Client: A tyrosine sits in a long loop of my target, a GreA/GreB C-terminal domain-containing protein from Microbacteriaceae. How does my 90-residue minibinder meet it?

Target: MTTESVWMPPRALALLIEELAVLASRPNPDAVTAERIRELRKTLSQAEASIKPDDGLVEPGMRITAMLSGDTRATVFLLGERELVSLDPAVEVDVYSPSSPMGQAIIGSHVGDTVAYTTPSDVSIRIEILAAVPYTGGR

Starting binder: PRVTVYDPNGEPYVLEVESEVEGLDESIVEVEVDIRRLDDGTYQLIIDVWEKGFPDESLTFLYHVDDPSVESIVFYINEALRKFYELYLR

Here is the predicted structure of the unmutated complex.
């Protein structure tokens, strides 16, 4: 059995656990509720909400500061799944999907690395990782 | 583009937004907005942008506003489109 963990903020995990506890306590759930229970169990089986190590590795759960080639200002974002991150209203930083072209290109790199990715318009963009720190809330 | 906006109660409505981003091909992007009321009475605009057909590869831009007027929402949709263009389409 192959499972891949999906990072989410700790508050998001807590909210999903609470929702499941409430729904599962009900007798004879209707079809909509039963499907939601199945979805929650699947999501929770893959869930990871730990604070990531402060090791400069680019991975979901890290707040990234990066400089695109040709830009004069850095871009700052949390690497994470939008629907899971959005459950936590304390998140105030932009959220880029690990599945996006940029996300796929930078995962596994470290602070100080420069990585290239190709946009859908077939342009090669270089991005330098200036910082990668564990996300703990806020900006 | 036609942008679906979900108000703080989750009720959808549509805005017709003319892009101000030069060079952006509006036919290949999609935008959705969620408006979240915060505990302090202010709001968060959660603006998802993705290439048509690839919603799981979205970029999400967050803005804090005192009042989610149509003018504010249109302004931040254009800010989000500009960022998306710079990251993906330029």
């Amino acid at each position: 059995m192959t499972t891949e963990s999906v990072w989410m903020p700790p508050r998001a995990l807590a909210l999903l656990i609470e929702e499941l506890a409430v729904l599962a306590s009900r007798p004879n759930p209707d079809a909509v509720t039963a499907e939601r229970i199945r979805e929650l169990r699947k999501t929770l089986s893959q869930a990871e909400a730990s604070i990531k190590p402060d090791d400069g590795l680019v991975e979901p759960g890290m707040r990234i500061t990066a400089m695109l080639s040709g830009d004069t200002r850095a871009t700052v974002f949390l690497l994470g799944e939008r629907e899971l991150v959005s459950l936590d209203p304390a998140v105030e930083v932009d959220v880029y999907s690990p599945s996006s072209p940029m996300g796929q290109a930078i995962i596994g790199s470290h602070v100080g690395d420069t990585v290239a990715y190709t946009t859908p318009s077939d342009v090669s963009i270089r991005i330098e990782i200036l910082a990668a720190v564990p996300y703990t809330g806020g900006r | 583009p036609r942008v679906t906006v979900y108000d703080p109660n989750g009720e959808p409505y549509v805005l017709e937004v003319e892009s101000e981003v030069e060079g952006l091909d509006e036919s290949i992007v999609e935008v959705e907005v969620d408006i979240r009321r915060l505990d302090d009475g202010t709001y968060q605009l959660i603006i998802d942008v993705w290439e048509k057909g690839f919603p799981d590869e979205s970029l999400t831009f967050l803005y804090h506003v005192d009042d989610p007027s149509v003018e504010s929402i249109v302004f931040y949709i254009n800010e989000a489109l500009r960022k998306f263009y710079e990251l993906y389409l330029r």

Consultant: That is target Y96, flanked by binder L59, F61 and L87. The binder's fifth strand pairs with the loop's backbone, and its helix lies alongside. All structures and binding effects here are computed, not measured, and may be mistaken. We'll call the best binder so far the template.

Client: I'm worried T60R, K83L and L87A might wreck binding. Should I be?

Consultant: Yes, predicted binding is far worse, with no reliable placement. In the template, T60 pairs with target V95, K83 forms a salt bridge with target D94, and L87 nestles against target L68, Y96 and M102. Losing the charge and hydrophobic bulk plausibly hurts.

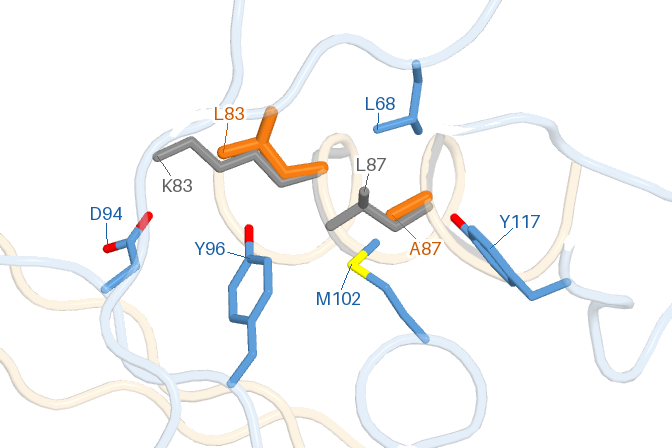
L87A and K83L overlaid on the template's pose, with old side chains gray, new ones orange, and target L68, D94, Y96 and M102 blue. Here and below, any dashes link polar atoms that lie close in one sampled model; the discussion ignores those that don't recur across predictions.

Client: Is D48V, D56N and L62H an upgrade over the template?

Consultant: No, a large predicted downgrade. V48 cannot keep the salt bridge to target R82, and H62 loses leucine's packing against target V91 and V93. N56 adds a backbone hydrogen bond to target S99, apparently too little compensation.

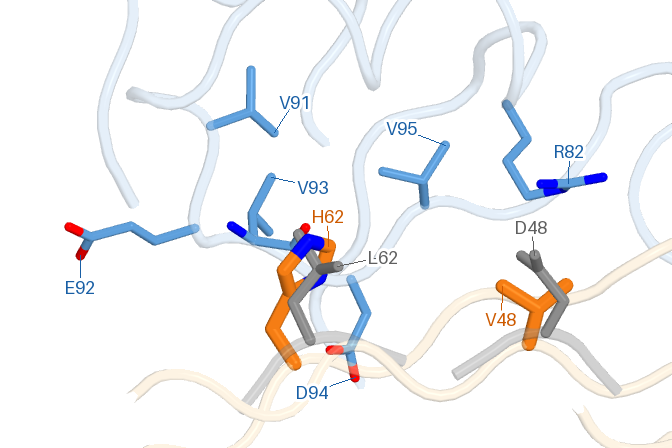
L62H and D48V with target R82 and V91 through V95.

Client: Tell me plainly whether E57R with L62G helps or harms.

Consultant: Harms greatly, in the prediction, leaving the complex uncertain. Glycine removes the side chain lying along target V91 to V93 and may loosen the strand, while R57 reverses a charge beside target S99 and S100.

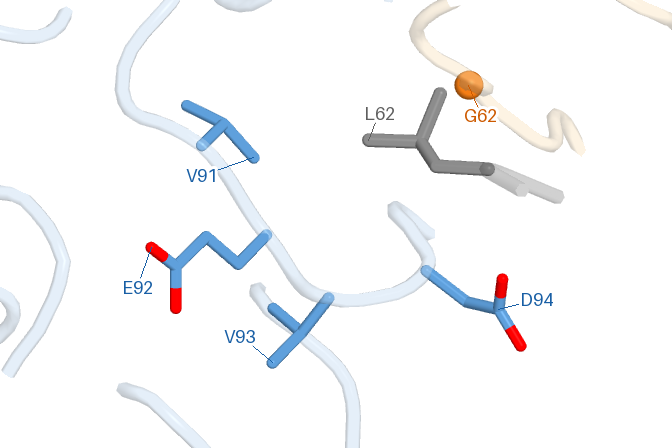
L62G with target V91 through D94.

Client: Should I fear E57N, L87W and L89Q?

Consultant: Yes, expect much weaker binding, without a clear fit. Tryptophan may overfill leucine's place beside target Y96, though the other swaps also alter residues touching target S99, S100 and S121.

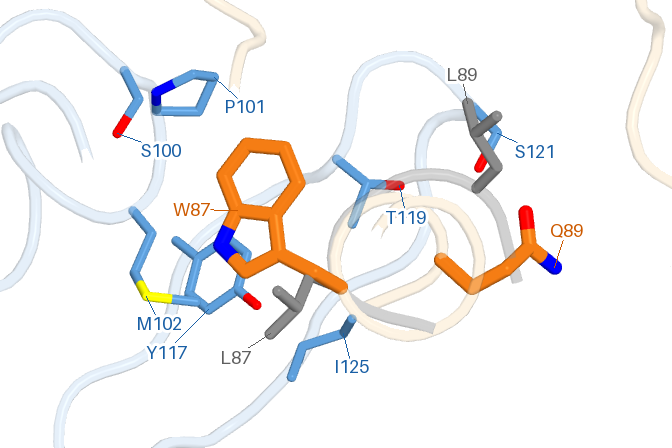
L87W and L89Q on the template's pose, near target M102, Y117 and S121.

Client: Does D56L with F61K improve on the template?

Consultant: No, it's modelled as far worse. K61 gains a salt bridge to target D94 but gives up the ring's contact with target Y96, suggesting packing matters more here. L56's backbone bond shifts from target S97 to S99.

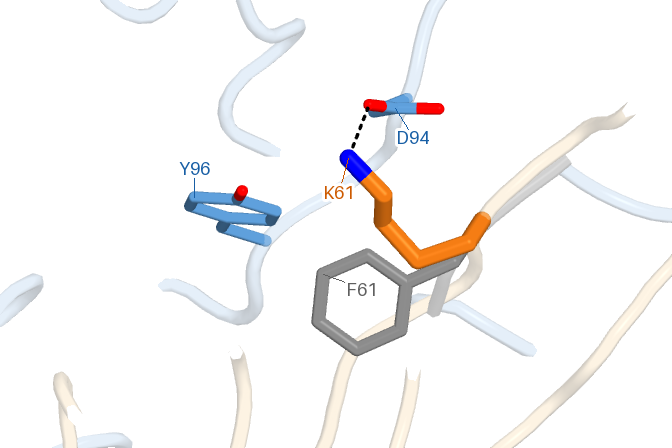
F61K with target D94 and Y96.

Client: Help or harm from I46V, E57F and K83R?

Consultant: Harm, as computed. F57 reaches target P101, and R83 keeps the bridge to target D94 while bonding to Y96. But V46 no longer grazes target R82, and packing against target P120 and M102 disappears, perhaps outweighing the gains.

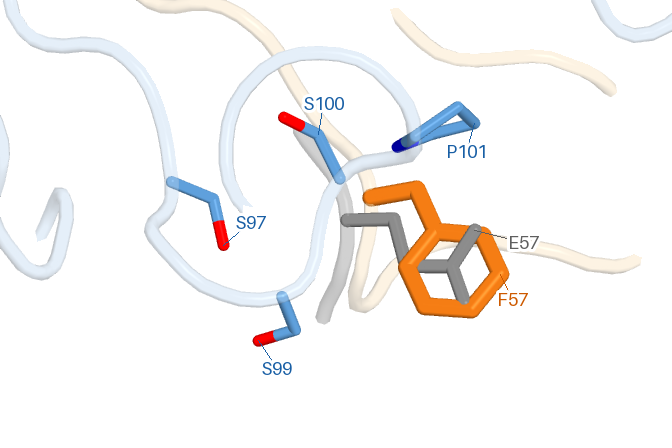
E57F with target S99, S100 and P101.

Client: I'm worried E26P with Q44K might ruin binding. Should I be?

Consultant: No, it's predicted to enhance it greatly, and this mutant becomes the template. On the fourth strand, Q44 bonded to target V91's backbone; K44 reaches target P89's too. Lysine's amine suits exposed carbonyls. P26 makes no lasting contact but might stiffen its loop, so the credit can't be divided.

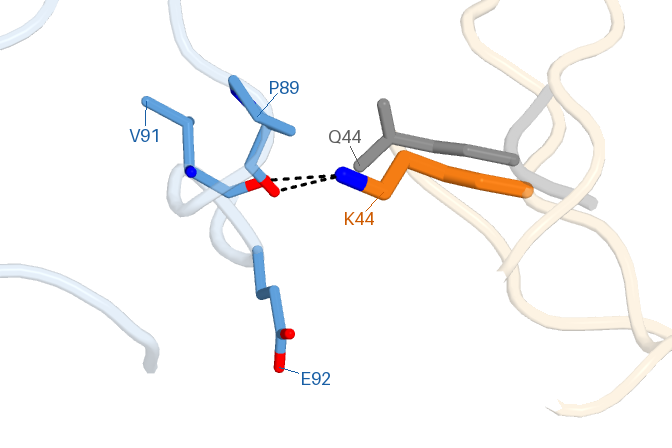
Q44K with target P89, V91 and E92.

Client: Is E57K, L59I and E86D an upgrade?

Consultant: No, a steep predicted downgrade, with no dependable arrangement. Isoleucine may fit target Y96 poorly, K57 reverses the charge near target S99, and D86 shortens a helix residue that only brushed target L68 and I125.

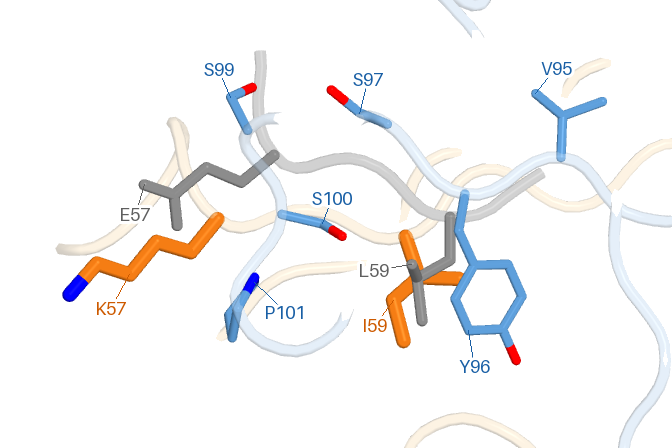
L59I and E57K with target Y96, S99 and S100.

Client: Plainly, do D56L, T60Y and H64Q help or harm?

Consultant: They harm predicted binding badly, and placement is unresolved. Tyrosine may crowd the strand's pairing with target V95. Binder D56 bonded to target S97 through its backbone, while H64 hardly met the target.

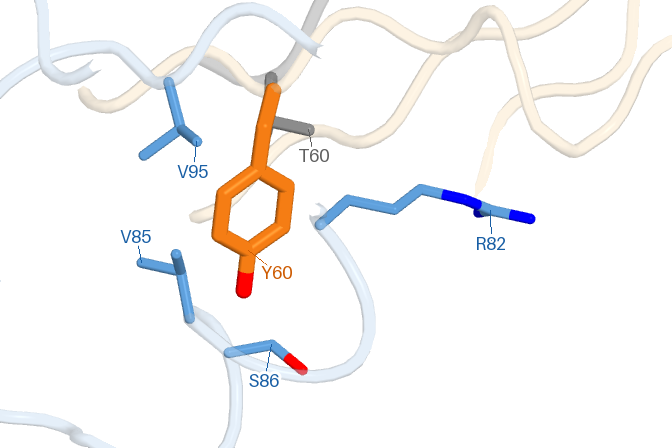
T60Y with target R82, V85, S86 and V95.

Client: Could P26E with K44R wreck things?

Consultant: Yes, predicted binding falls sharply, with no convincing complex. Arginine's broad tip may not suit the backbone at target P89 and V91 as lysine does, but removing the binder's proline could also matter.

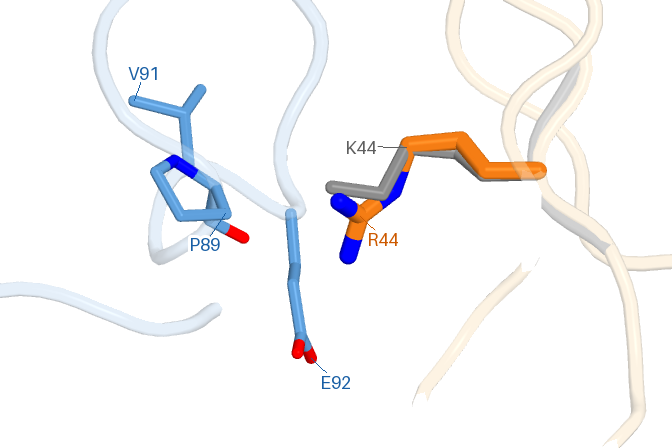
K44R on the template's pose, near target P89, V91 and E92.

Client: Would K44H, D48H and R90M be a step up?

Consultant: No, a big step down, with the computed position in doubt. The mutant replaces the lysine that bonds to the target's backbone and removes the charges paired with target R82 and D71. Any could contribute.

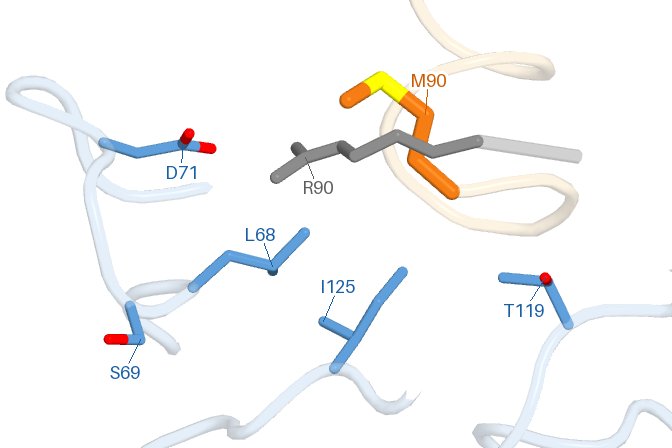
R90M on the template's pose, near target D71 and I125.

Client: Does R36T with R90V help or hurt?

Consultant: It's expected to hurt severely, and no settled fit emerges. Binder R36 bonded to the backbone of target V85 and S86, and R90 paired with target D71. Short, neutral replacements probably cannot do either job.

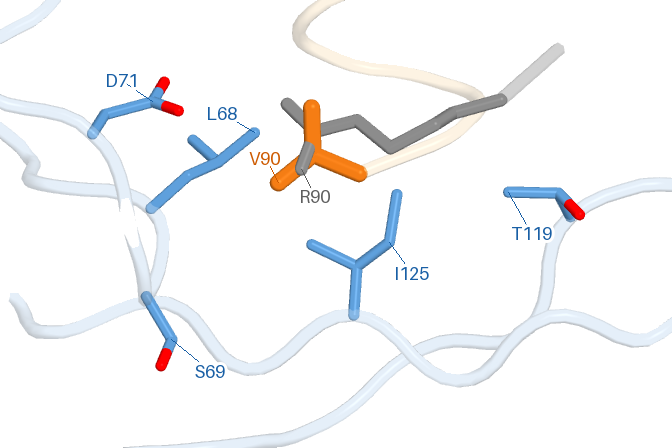
R90V on the template's pose, near target D71 and I125.

Client: Should F61I, H64Y and L87P worry me?

Consultant: Yes, modelled binding is far poorer and its geometry unclear. Two neighbours of target Y96 change together, along with the binder's peripheral H64, and proline probably distorts the helix.

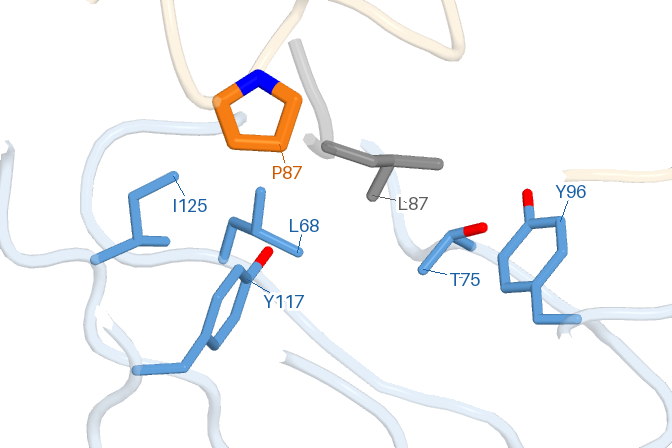
L87P on the template's pose, near target L68, Y96 and Y117.

Client: Is D48E, D56T and H64E an upgrade?

Consultant: No, a major predicted downgrade, without a trustworthy placement. E48 retains the charge that paired with target R82, and D56 bonded through its backbone, so the contacts don't readily explain this.

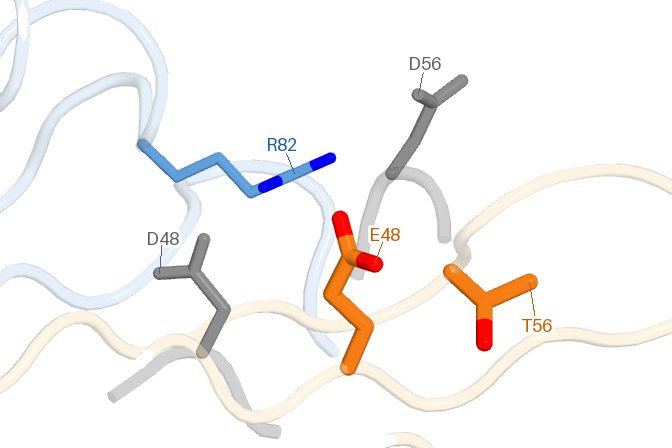
D56T and D48E on the template's pose, near target R82.

Client: Tell me whether D34T, S58G and L59F help or harm.

Consultant: They help predicted binding, making this the template. F59 keeps the contact with target Y96 and extends to S100, while flexible G58 adds backbone bonding to target S97. Position 34 stays off the interface. Binder K44 also gains a salt bridge to target E92. No swap can take sole credit.

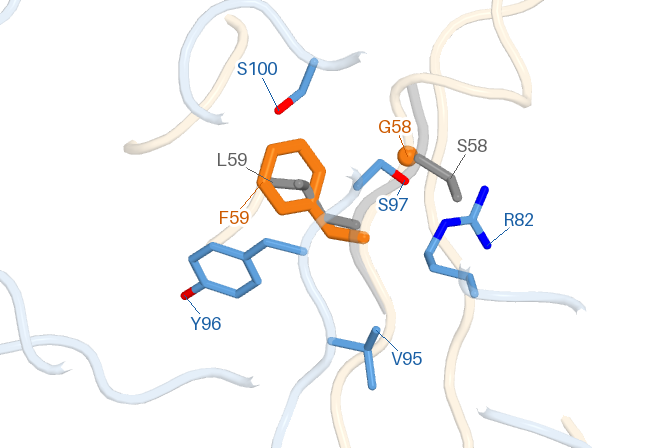
S58G and L59F with target Y96, S97 and S100.

Client: Might G58M, L62Y and R90L spoil binding?

Consultant: Yes, it's predicted to worsen greatly. M58, Y62 and L90 add packing against target R82, V91 and V123 respectively, but glycine's extra bond goes, as do the salt bridges to target D71 and E92. Added bulk seems a poor substitute.

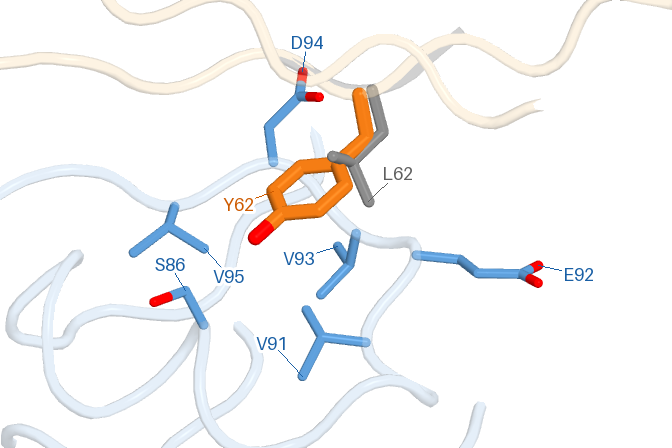
L62Y with target V91 through V95.

Client: Do G58V, T60K and L87V beat the template?

Consultant: No, they fall far behind, with no firm predicted fit. Valine may restrict the binder's loop beside target S97 and underfill the patch at target L68, Y96 and M102. K60 replaces a strand-favoring threonine.

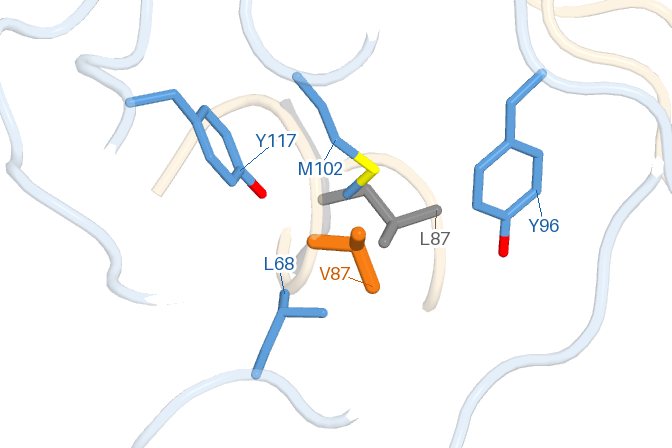
L87V on the template's pose, near target L68, Y96 and M102.

Client: Help or harm from R36G, F61L and L89F?

Consultant: Substantial predicted harm. G36 loses target P89, L61 loses target Y96, and F89 trades a backbone bond to target S121 for packing. Binder K83's salt bridge also goes. As with F61K, uncovering the tyrosine is a plausible cause.

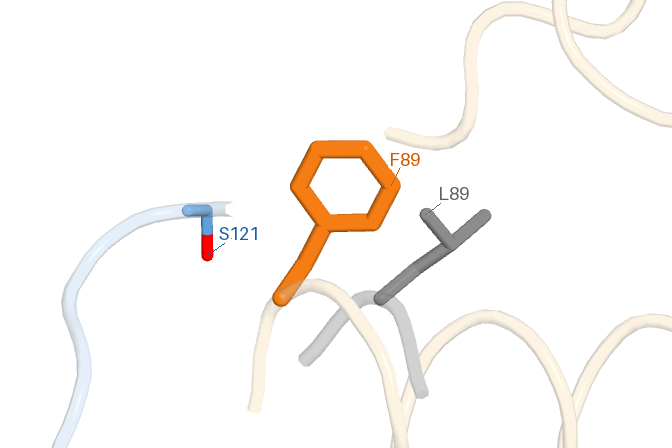
L89F with target S121.

Client: Which design comes out best?

Consultant: The one carrying E26P, D34T, Q44K, S58G and L59F. It is predicted to bind far better than the start, with a confidently modelled interface.

Its sequence: PRVTVYDPNGEPYVLEVESEVEGLDPSIVEVEVTIRRLDDGTYKLIIDVWEKGFPDEGFTFLYHVDDPSVESIVFYINEALRKFYELYLR

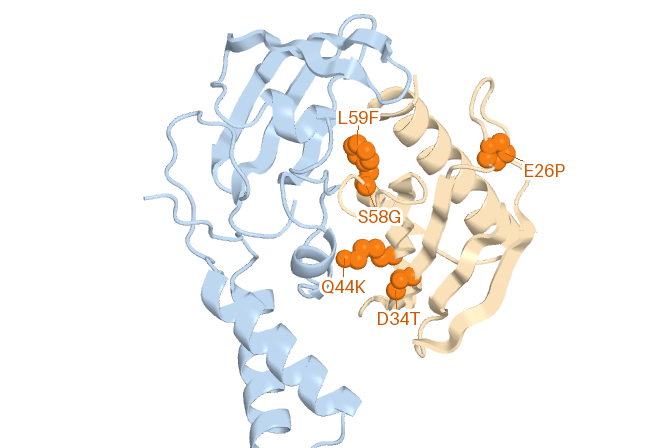
The whole complex, target pale blue and binder pale orange, with side chains changed from the start as orange spheres.

Client: So what does this target want?

Consultant: The predictions favor backbone bonding from binder G58, T60 and L62 to target S97, V95 and D94, with aromatic F59 and F61 and a leucine at binder position 87 surrounding target Y96. Around that core, they favor binder K44, D48, K83 and R90 opposite target E92, R82, D94 and D71 respectively, plus the long R36 against target P89.

They disfavor mutants that remove those charges, lose the ring at binder position 61, reshape L87 or L62, or put long side chains at 60. Even charge-preserving swaps appear in poorer mutants. Since the swaps always come in groups, each single-position preference remains an inference.